Editing a minibinder against a Gilliamella RHS repeat protein

The binder covers a patch of strands and loops on an RHS repeat protein from Gilliamella, where positively charged arginines and lysines lie beside leucine, proline and threonine side chains.

The target sequence, possibly a single domain of the protein: MTLKIRYCGATGNRLTFFSDKHFEYDRFGKLIAEKRGKDHRLVTHYQYDCRHRLIKVIKPTGLIITYTYDAFNRRTSKTVDGKTTEFMYSSHP

The starting minibinder, 64 residues long: PVTYRKGNLILFVQKKNLFAILDGKVYKVEDDFDKILSSLSSKEKKFYKRMYDLYDDGQLADNQ

Here is the predicted structure of the unmutated complex.
């Protein structure tokens, strides 16, 4: 099957295909997987917290990226391969 | 053209695709990811995975 750019779903601009990539969504419309390559072997997984904020990405190589947030939904850290970068904000919104 | 090398492995991006040159053969990484990986030394594997992640993030030079 040749993959093409497509729009899917009645809810608007959700992409199902882009070139040789497939996109999967949960029942809330959030992106949870991106699959590509031969037999869709190369998969990126996305995970969210109970407030629907992205907290984990698992790349096809097995690299894990995690995020934390403050009470104002601003990202406060990013952890890549065990190395954490913290984001500091000078004021509250 | 821009290439990235570790040991016997050469990687390059052309037209948004990542390619590997190994033992005189050219592979498209998306088609043969595990085959390429299994043929690499431990240091080459680490480099390969890191370069794939950079490619996937759009951070490698595309030779068009």

From the binder's first helix, E30 meets the target's R36, K38 and L42, F33 rests on its L42 and T61, and D34 pairs with its R41. From the second helix, K49, Y52, D53, D56 and D57 face target R36, L42 and the stretch from K59 to L63.

All structures and outcomes here are computed rather than measured, with each effect judged by how a structure prediction model scores the interface. Each step edits the parent sequence, meaning the best design so far, and is compared with it.

Step 1. Q: What does Y52R do in the binder's second helix? A: It ranks far lower. The tyrosine hydrogen-bonds to target R36 and lies against target L42, P60 and T61, whereas the arginine variant cannot be placed reliably. A flexible, positive side chain probably suits neither this largely nonpolar spot nor the neighbouring arginine.

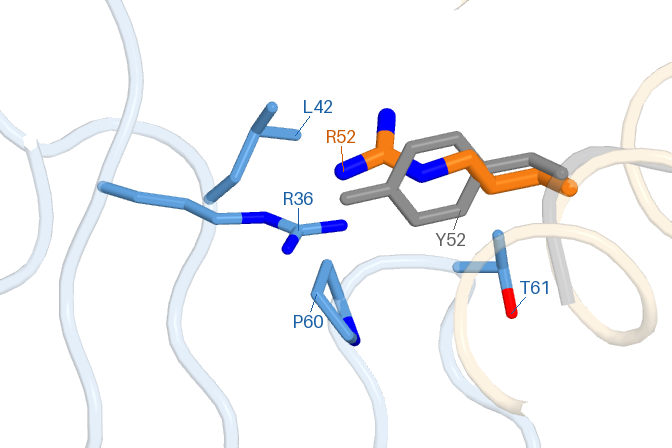
Y52R beside target R36, L42, P60 and T61, with the old side chain in gray, the new one in orange and target residues in blue. The close-ups each come from a single predicted structure, whose polar contacts are dashed; only those that persist from model to model count as bonds in the text.

Step 2. Q: How does D53M, one position along, fare? A: It is far inferior by the score. The aspartate hydrogen-bonds to target T61 and touches target L63, but with methionine no dependable complex emerges. The site may need a short polar group, which the longer, greasy methionine lacks.

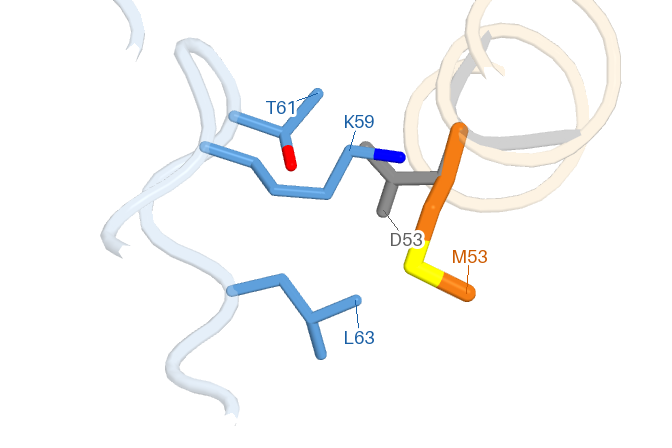
D53M with target K59, T61 and L63.

Step 3. Q: What happens with E30N and D53Y, one in each helix? A: The pair ranks far lower, and the binder's position becomes uncertain. In the parent sequence, E30 forms a salt bridge with target R36 and a backbone hydrogen bond with target K38. Asparagine removes the charge behind that bridge, while tyrosine puts a bulky ring beside target T61. Either edit could be responsible.

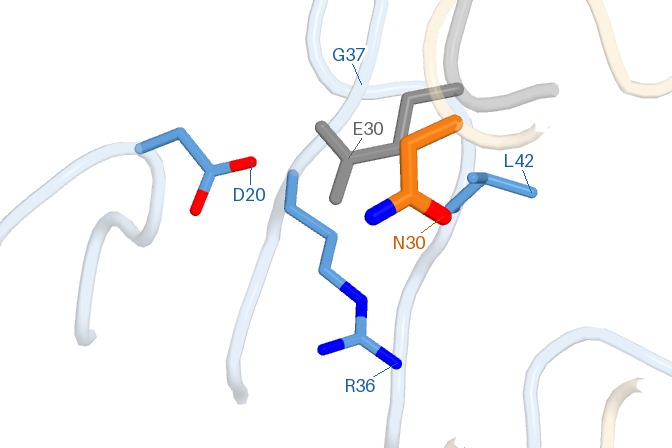
E30N with target D20, R36, G37 and L42.

Step 4. Q: What about Y52N with D57F, both in the second helix? A: This variant falls far below the parent sequence and has no convincing fit. Asparagine is probably too small to cover the surface under the Y52 ring, and phenylalanine cannot reproduce the salt bridge from D57 to target K59. Their effects cannot be separated here.

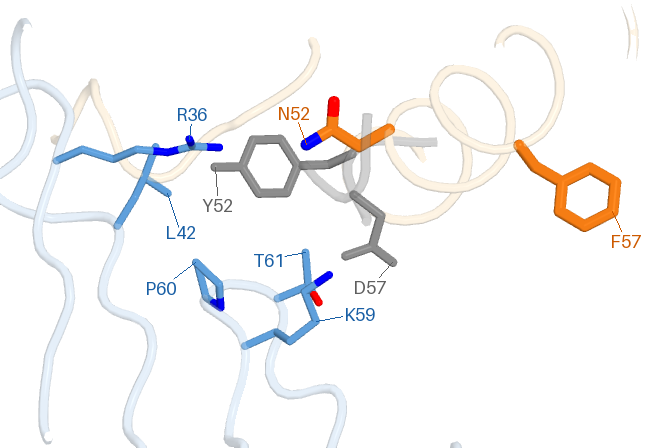
Y52N and D57F with target R36, L42, K59, P60 and T61.

Step 5. Q: How do K49R and Y52I compare with the parent sequence? A: They rank far lower, leaving no trustworthy contacts to inspect. K49 leans on target T61, and arginine preserves its charge. Isoleucine keeps position 52 hydrophobic but has no ring and no hydroxyl for target R36. Losing Y52 is the likelier cause, given step 1, though K49R may contribute.

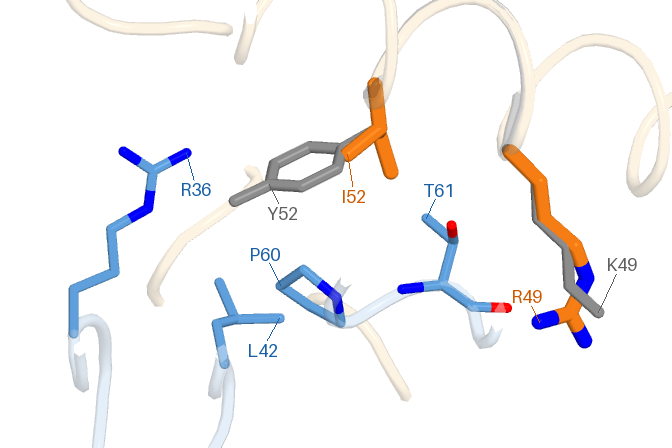
K49R and Y52I with target R36, L42, P60 and T61.

Step 6. Q: What follows from I10T, in the binder's second strand, together with D53N? A: The design ranks higher, and both edits enter the parent sequence. N53 keeps the hydrogen bond to target T61 and the packing on target T61 and L63, so these contacts evidently need no negative charge. Position 10 has no lasting target contact before or after. Meanwhile, binder E30 gains contact with target G37 and no longer sits close to the like-charged target D20. That may help, but neither edit can be credited alone.

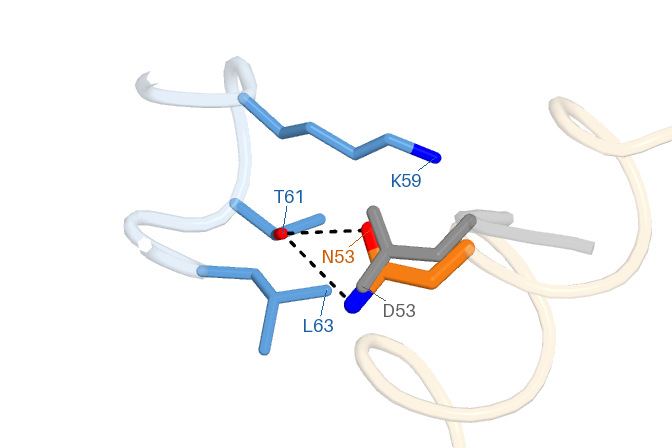
D53N with target K59, T61 and L63.

Step 7. Q: What does the same exchange do elsewhere, as D34N and D56N? A: The result is far inferior by the score, and the model cannot settle on a placement. In the parent sequence, D34 forms a salt bridge with target R41, and D56 bridges to target R36 and K59. Unlike D53, these aspartates have charged partners, so charge probably matters at one or both positions.

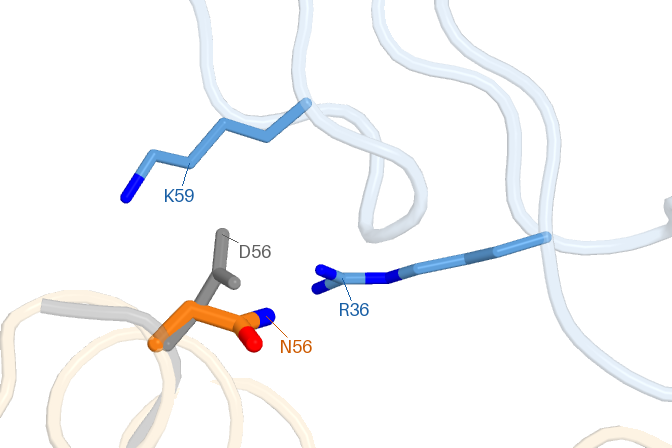
D56N with target R36 and K59.

Step 8. Q: What comes of Y48F, which removes a hydroxyl in the second helix? A: It is superior by the score and is carried forward. Neither ring engages the target consistently, and the only contact change is that binder E30 leaves target G37. The contacts do not explain the gain, which might arise within the binder's own fold.

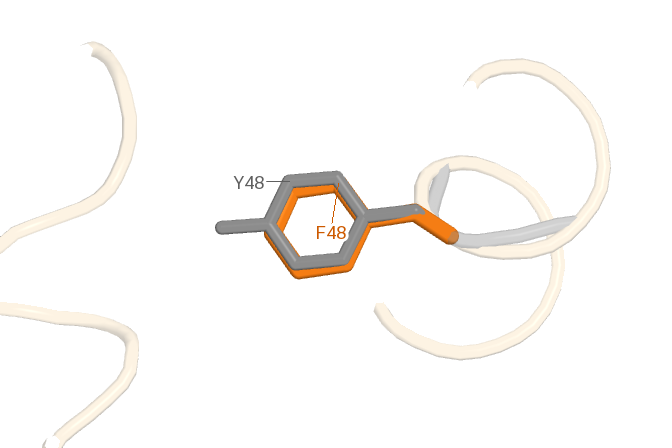
Y48F, with no target residue near enough to draw.

Step 9. Q: Where does D56V rank? A: Lower than the parent sequence. Valine rests against target R36 but gives up the salt bridges to target R36 and K59, and binder F33 loses touch with target T61. Nonpolar packing seems to replace only part of what the charge provides.

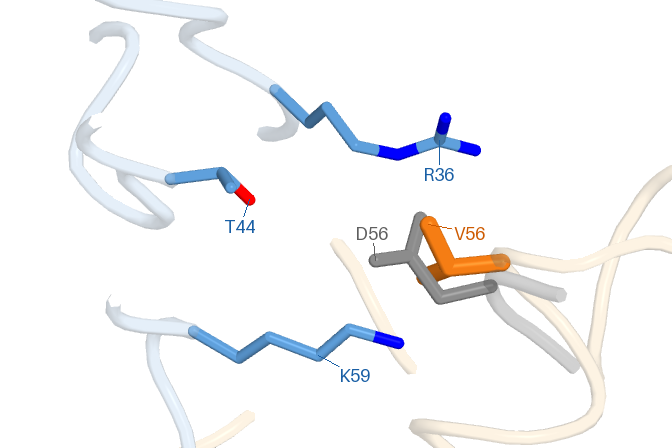
D56V with target R36, T44 and K59.

Step 10. Q: What is the effect of K15R in a binder loop, with K35V in the first helix? A: The pair is inferior by the score. Neither position holds a regular target contact in either design, yet the binder shifts and its F33 comes away from target T61. The effect appears indirect and cannot be assigned to one edit.

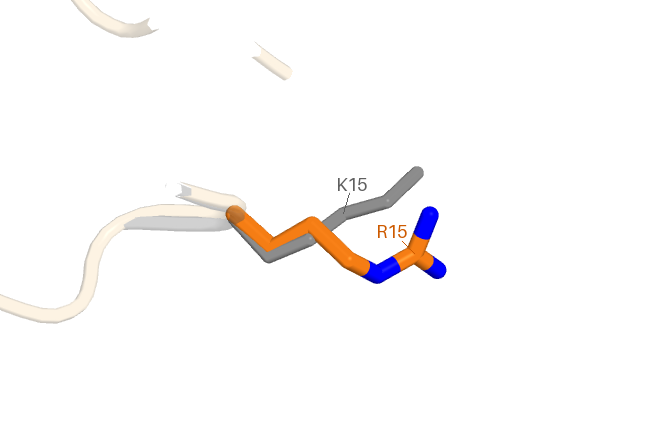
K15R, with no target residue close enough to show.

Step 11. Q: How does K15A combined with D56R turn out? A: It ranks far lower, with no reliable arrangement on the target. D56R puts a positive charge where the aspartate pairs with target R36 and K59, so repulsion is a plausible cause. Binder K15 has no stable target partner, although its replacement could also matter.

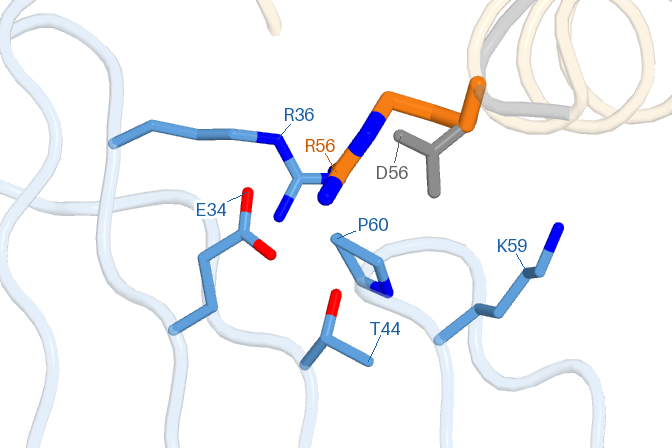
D56R with target E34, R36, T44, K59 and P60.

Step 12. Q: What does Y27Q do in the binder's fourth strand? A: It drops the design far down the ranking. Y27 makes no persistent target contact, so the contacts do not explain why the variant's placement becomes uncertain. The ring may support the fold that presents the helices.

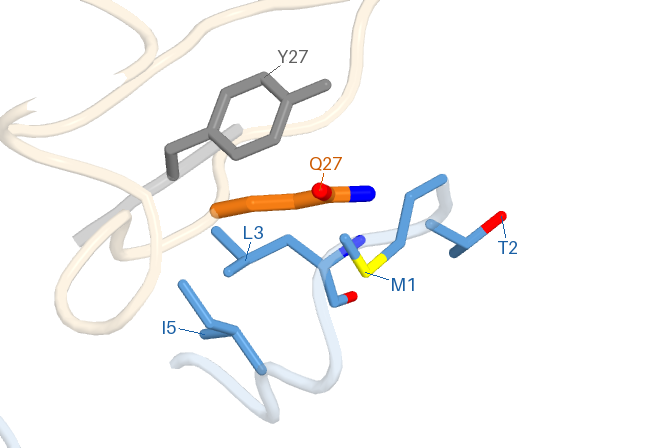
Y27Q with target M1, T2, L3 and I5.

Step 13. Q: How does a small polar side chain fare in D56S? A: It is far inferior by the score. Serine hydrogen-bonds to target K59, but the salt bridges are gone, the binder moves, and its F33 parts from target T61. A neutral hydrogen bond appears to be a poor substitute for the carboxylate. Valine's milder loss may reflect its packing on target R36.

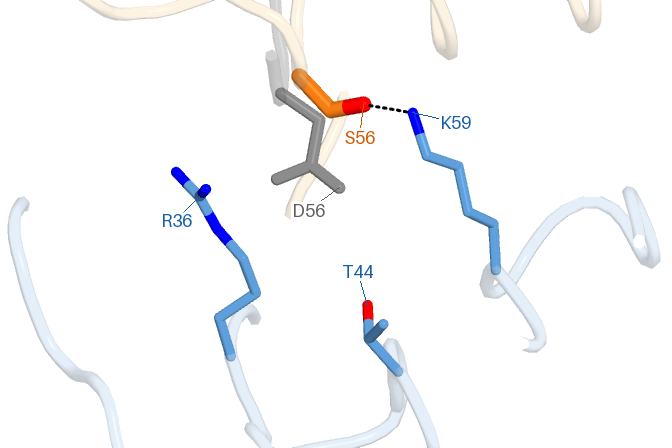
D56S with target R36, T44 and K59.

Step 14. Q: What happens with N17R in the binder's third strand? A: It ranks about level, and the parent sequence stays as it is. The asparagine has no regular target partner, while arginine forms a salt bridge with target D20 but also approaches the positive target R36. As the binder shifts, its Y52 gains packing on target L42 and its E30 loses packing on target R36. These gains and costs may cancel.

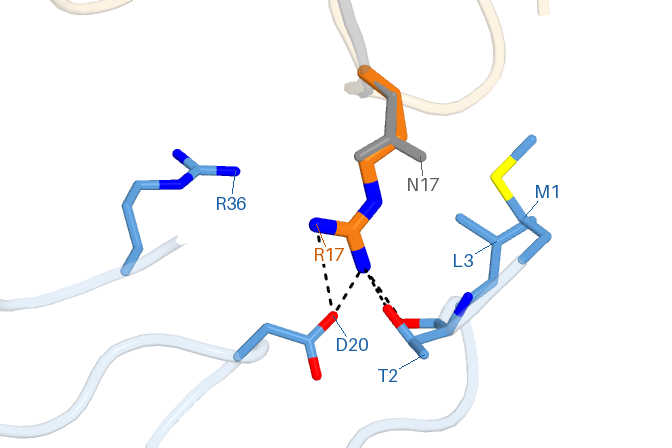
N17R with target M1, T2, L3, D20 and R36.

Step 15. Q: What about F33L in the first helix? A: It ranks far lower. Leucine touches target L42, P60 and T61, but the binder sits differently. Its E30 loses the backbone hydrogen bond to target K38 and the packing on target R36 while nearing target D20, and its D34 loses the bridge to target R41. New contacts, including a backbone hydrogen bond from binder D31 to target R41, apparently do not compensate. The phenylalanine ring may set how the whole helix lies.

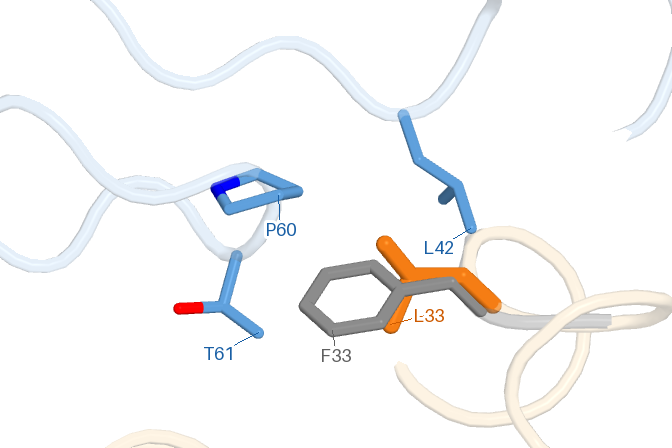
F33L with target L42, P60 and T61.

Step 16. Q: How does the design respond to D57K? A: It becomes far inferior by the score. The salt bridge to target K59 disappears, the new lysine finds no lasting partner, and the binder shifts. Reversing the charge probably turns an attraction into a repulsion.

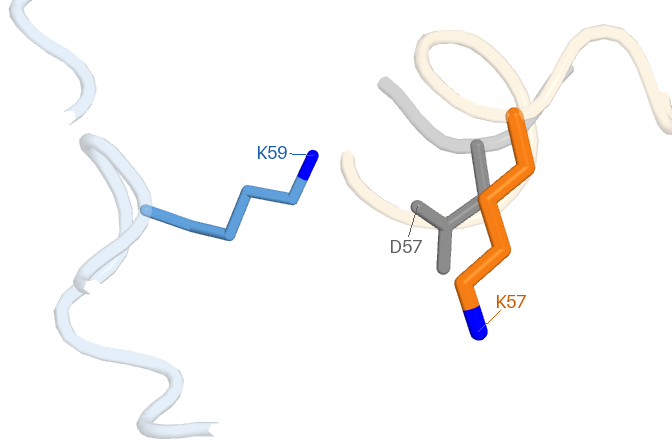
D57K with target K59.

Step 17. Q: What does Q59E do in a binder loop? A: It ranks higher and joins the parent sequence. The binder's placement changes, but neither glutamine nor glutamate contacts the target consistently, so no direct interaction explains the gain. Added negative charge might suit this positive patch from a distance.

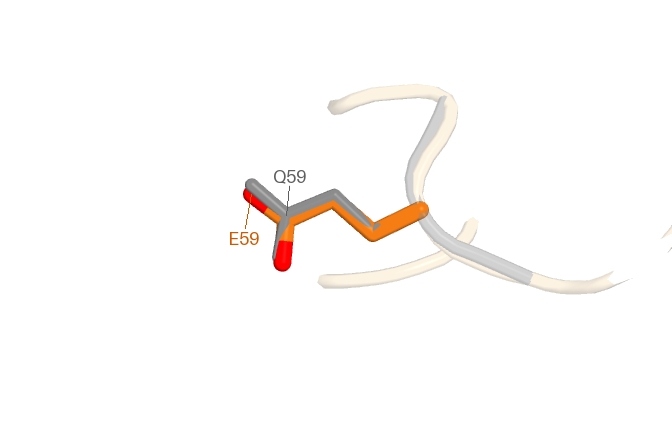
Q59E, with no target residue within drawing range.

Step 18. Q: Where does D56Q leave the design? A: Far lower in rank, without a credible docked structure. Glutamine can form hydrogen bonds, but it is longer than aspartate and has no charge to pair with target R36 and K59. Every replacement tried here removes the negative charge and ranks lower, which suggests that the charge matters.

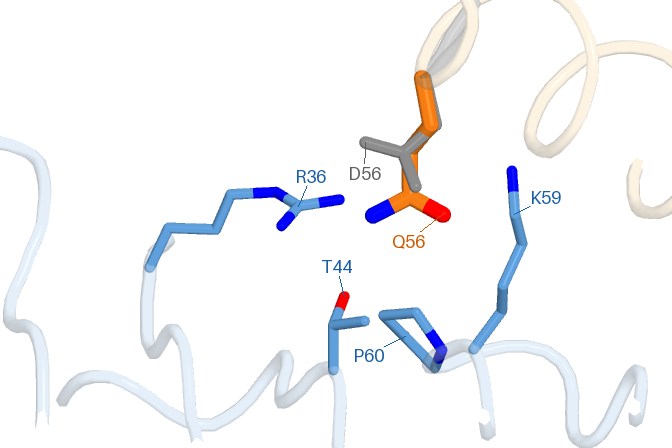
D56Q with target R36, T44, K59 and P60.

The best design carries I10T, Y48F, D53N and Q59E. It ranks far higher than the start, and its interface is predicted with confidence.

Its sequence: PVTYRKGNLTLFVQKKNLFAILDGKVYKVEDDFDKILSSLSSKEKKFFKRMYNLYDDGELADNQ

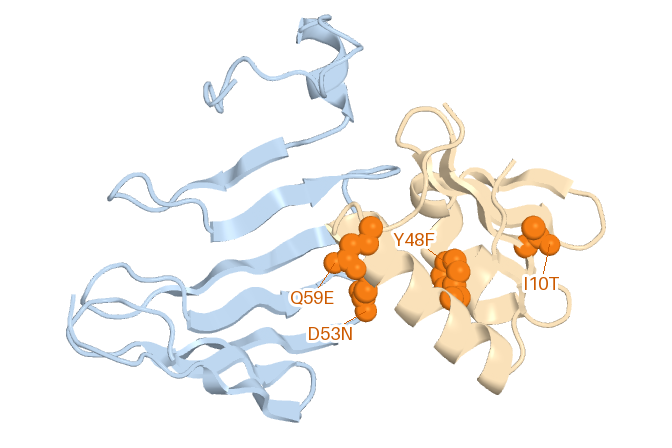
The whole final complex, with the target in pale blue, the binder in pale orange and the side chains changed by I10T, Y48F, D53N and Q59E as orange spheres.

Against this target, the predictions favor acidic side chains facing the basic ones: binder E30 with target R36, D34 with target R41, D56 with target R36 and K59, and D57 with target K59. The evidence is firmest for D56 and D57, since E30 and D34 are edited only alongside other positions.

They also favor aromatic rings on the less polar surface, with binder F33 on target L42 and binder Y52 on target P60 and T61, where it also hydrogen-bonds to target R36. Binder K49 rests on target T61, and position 53 appears to suit a short hydrogen-bonding side chain, asparagine in the best design. Outside the direct contacts, the binder's F48 and E59 are preferred and its Y27 is worth keeping. The edits to avoid, by these predictions, are neutral or positive residues at binder positions 56 and 57, large side chains at 53, and removal of the rings at 33 and 52.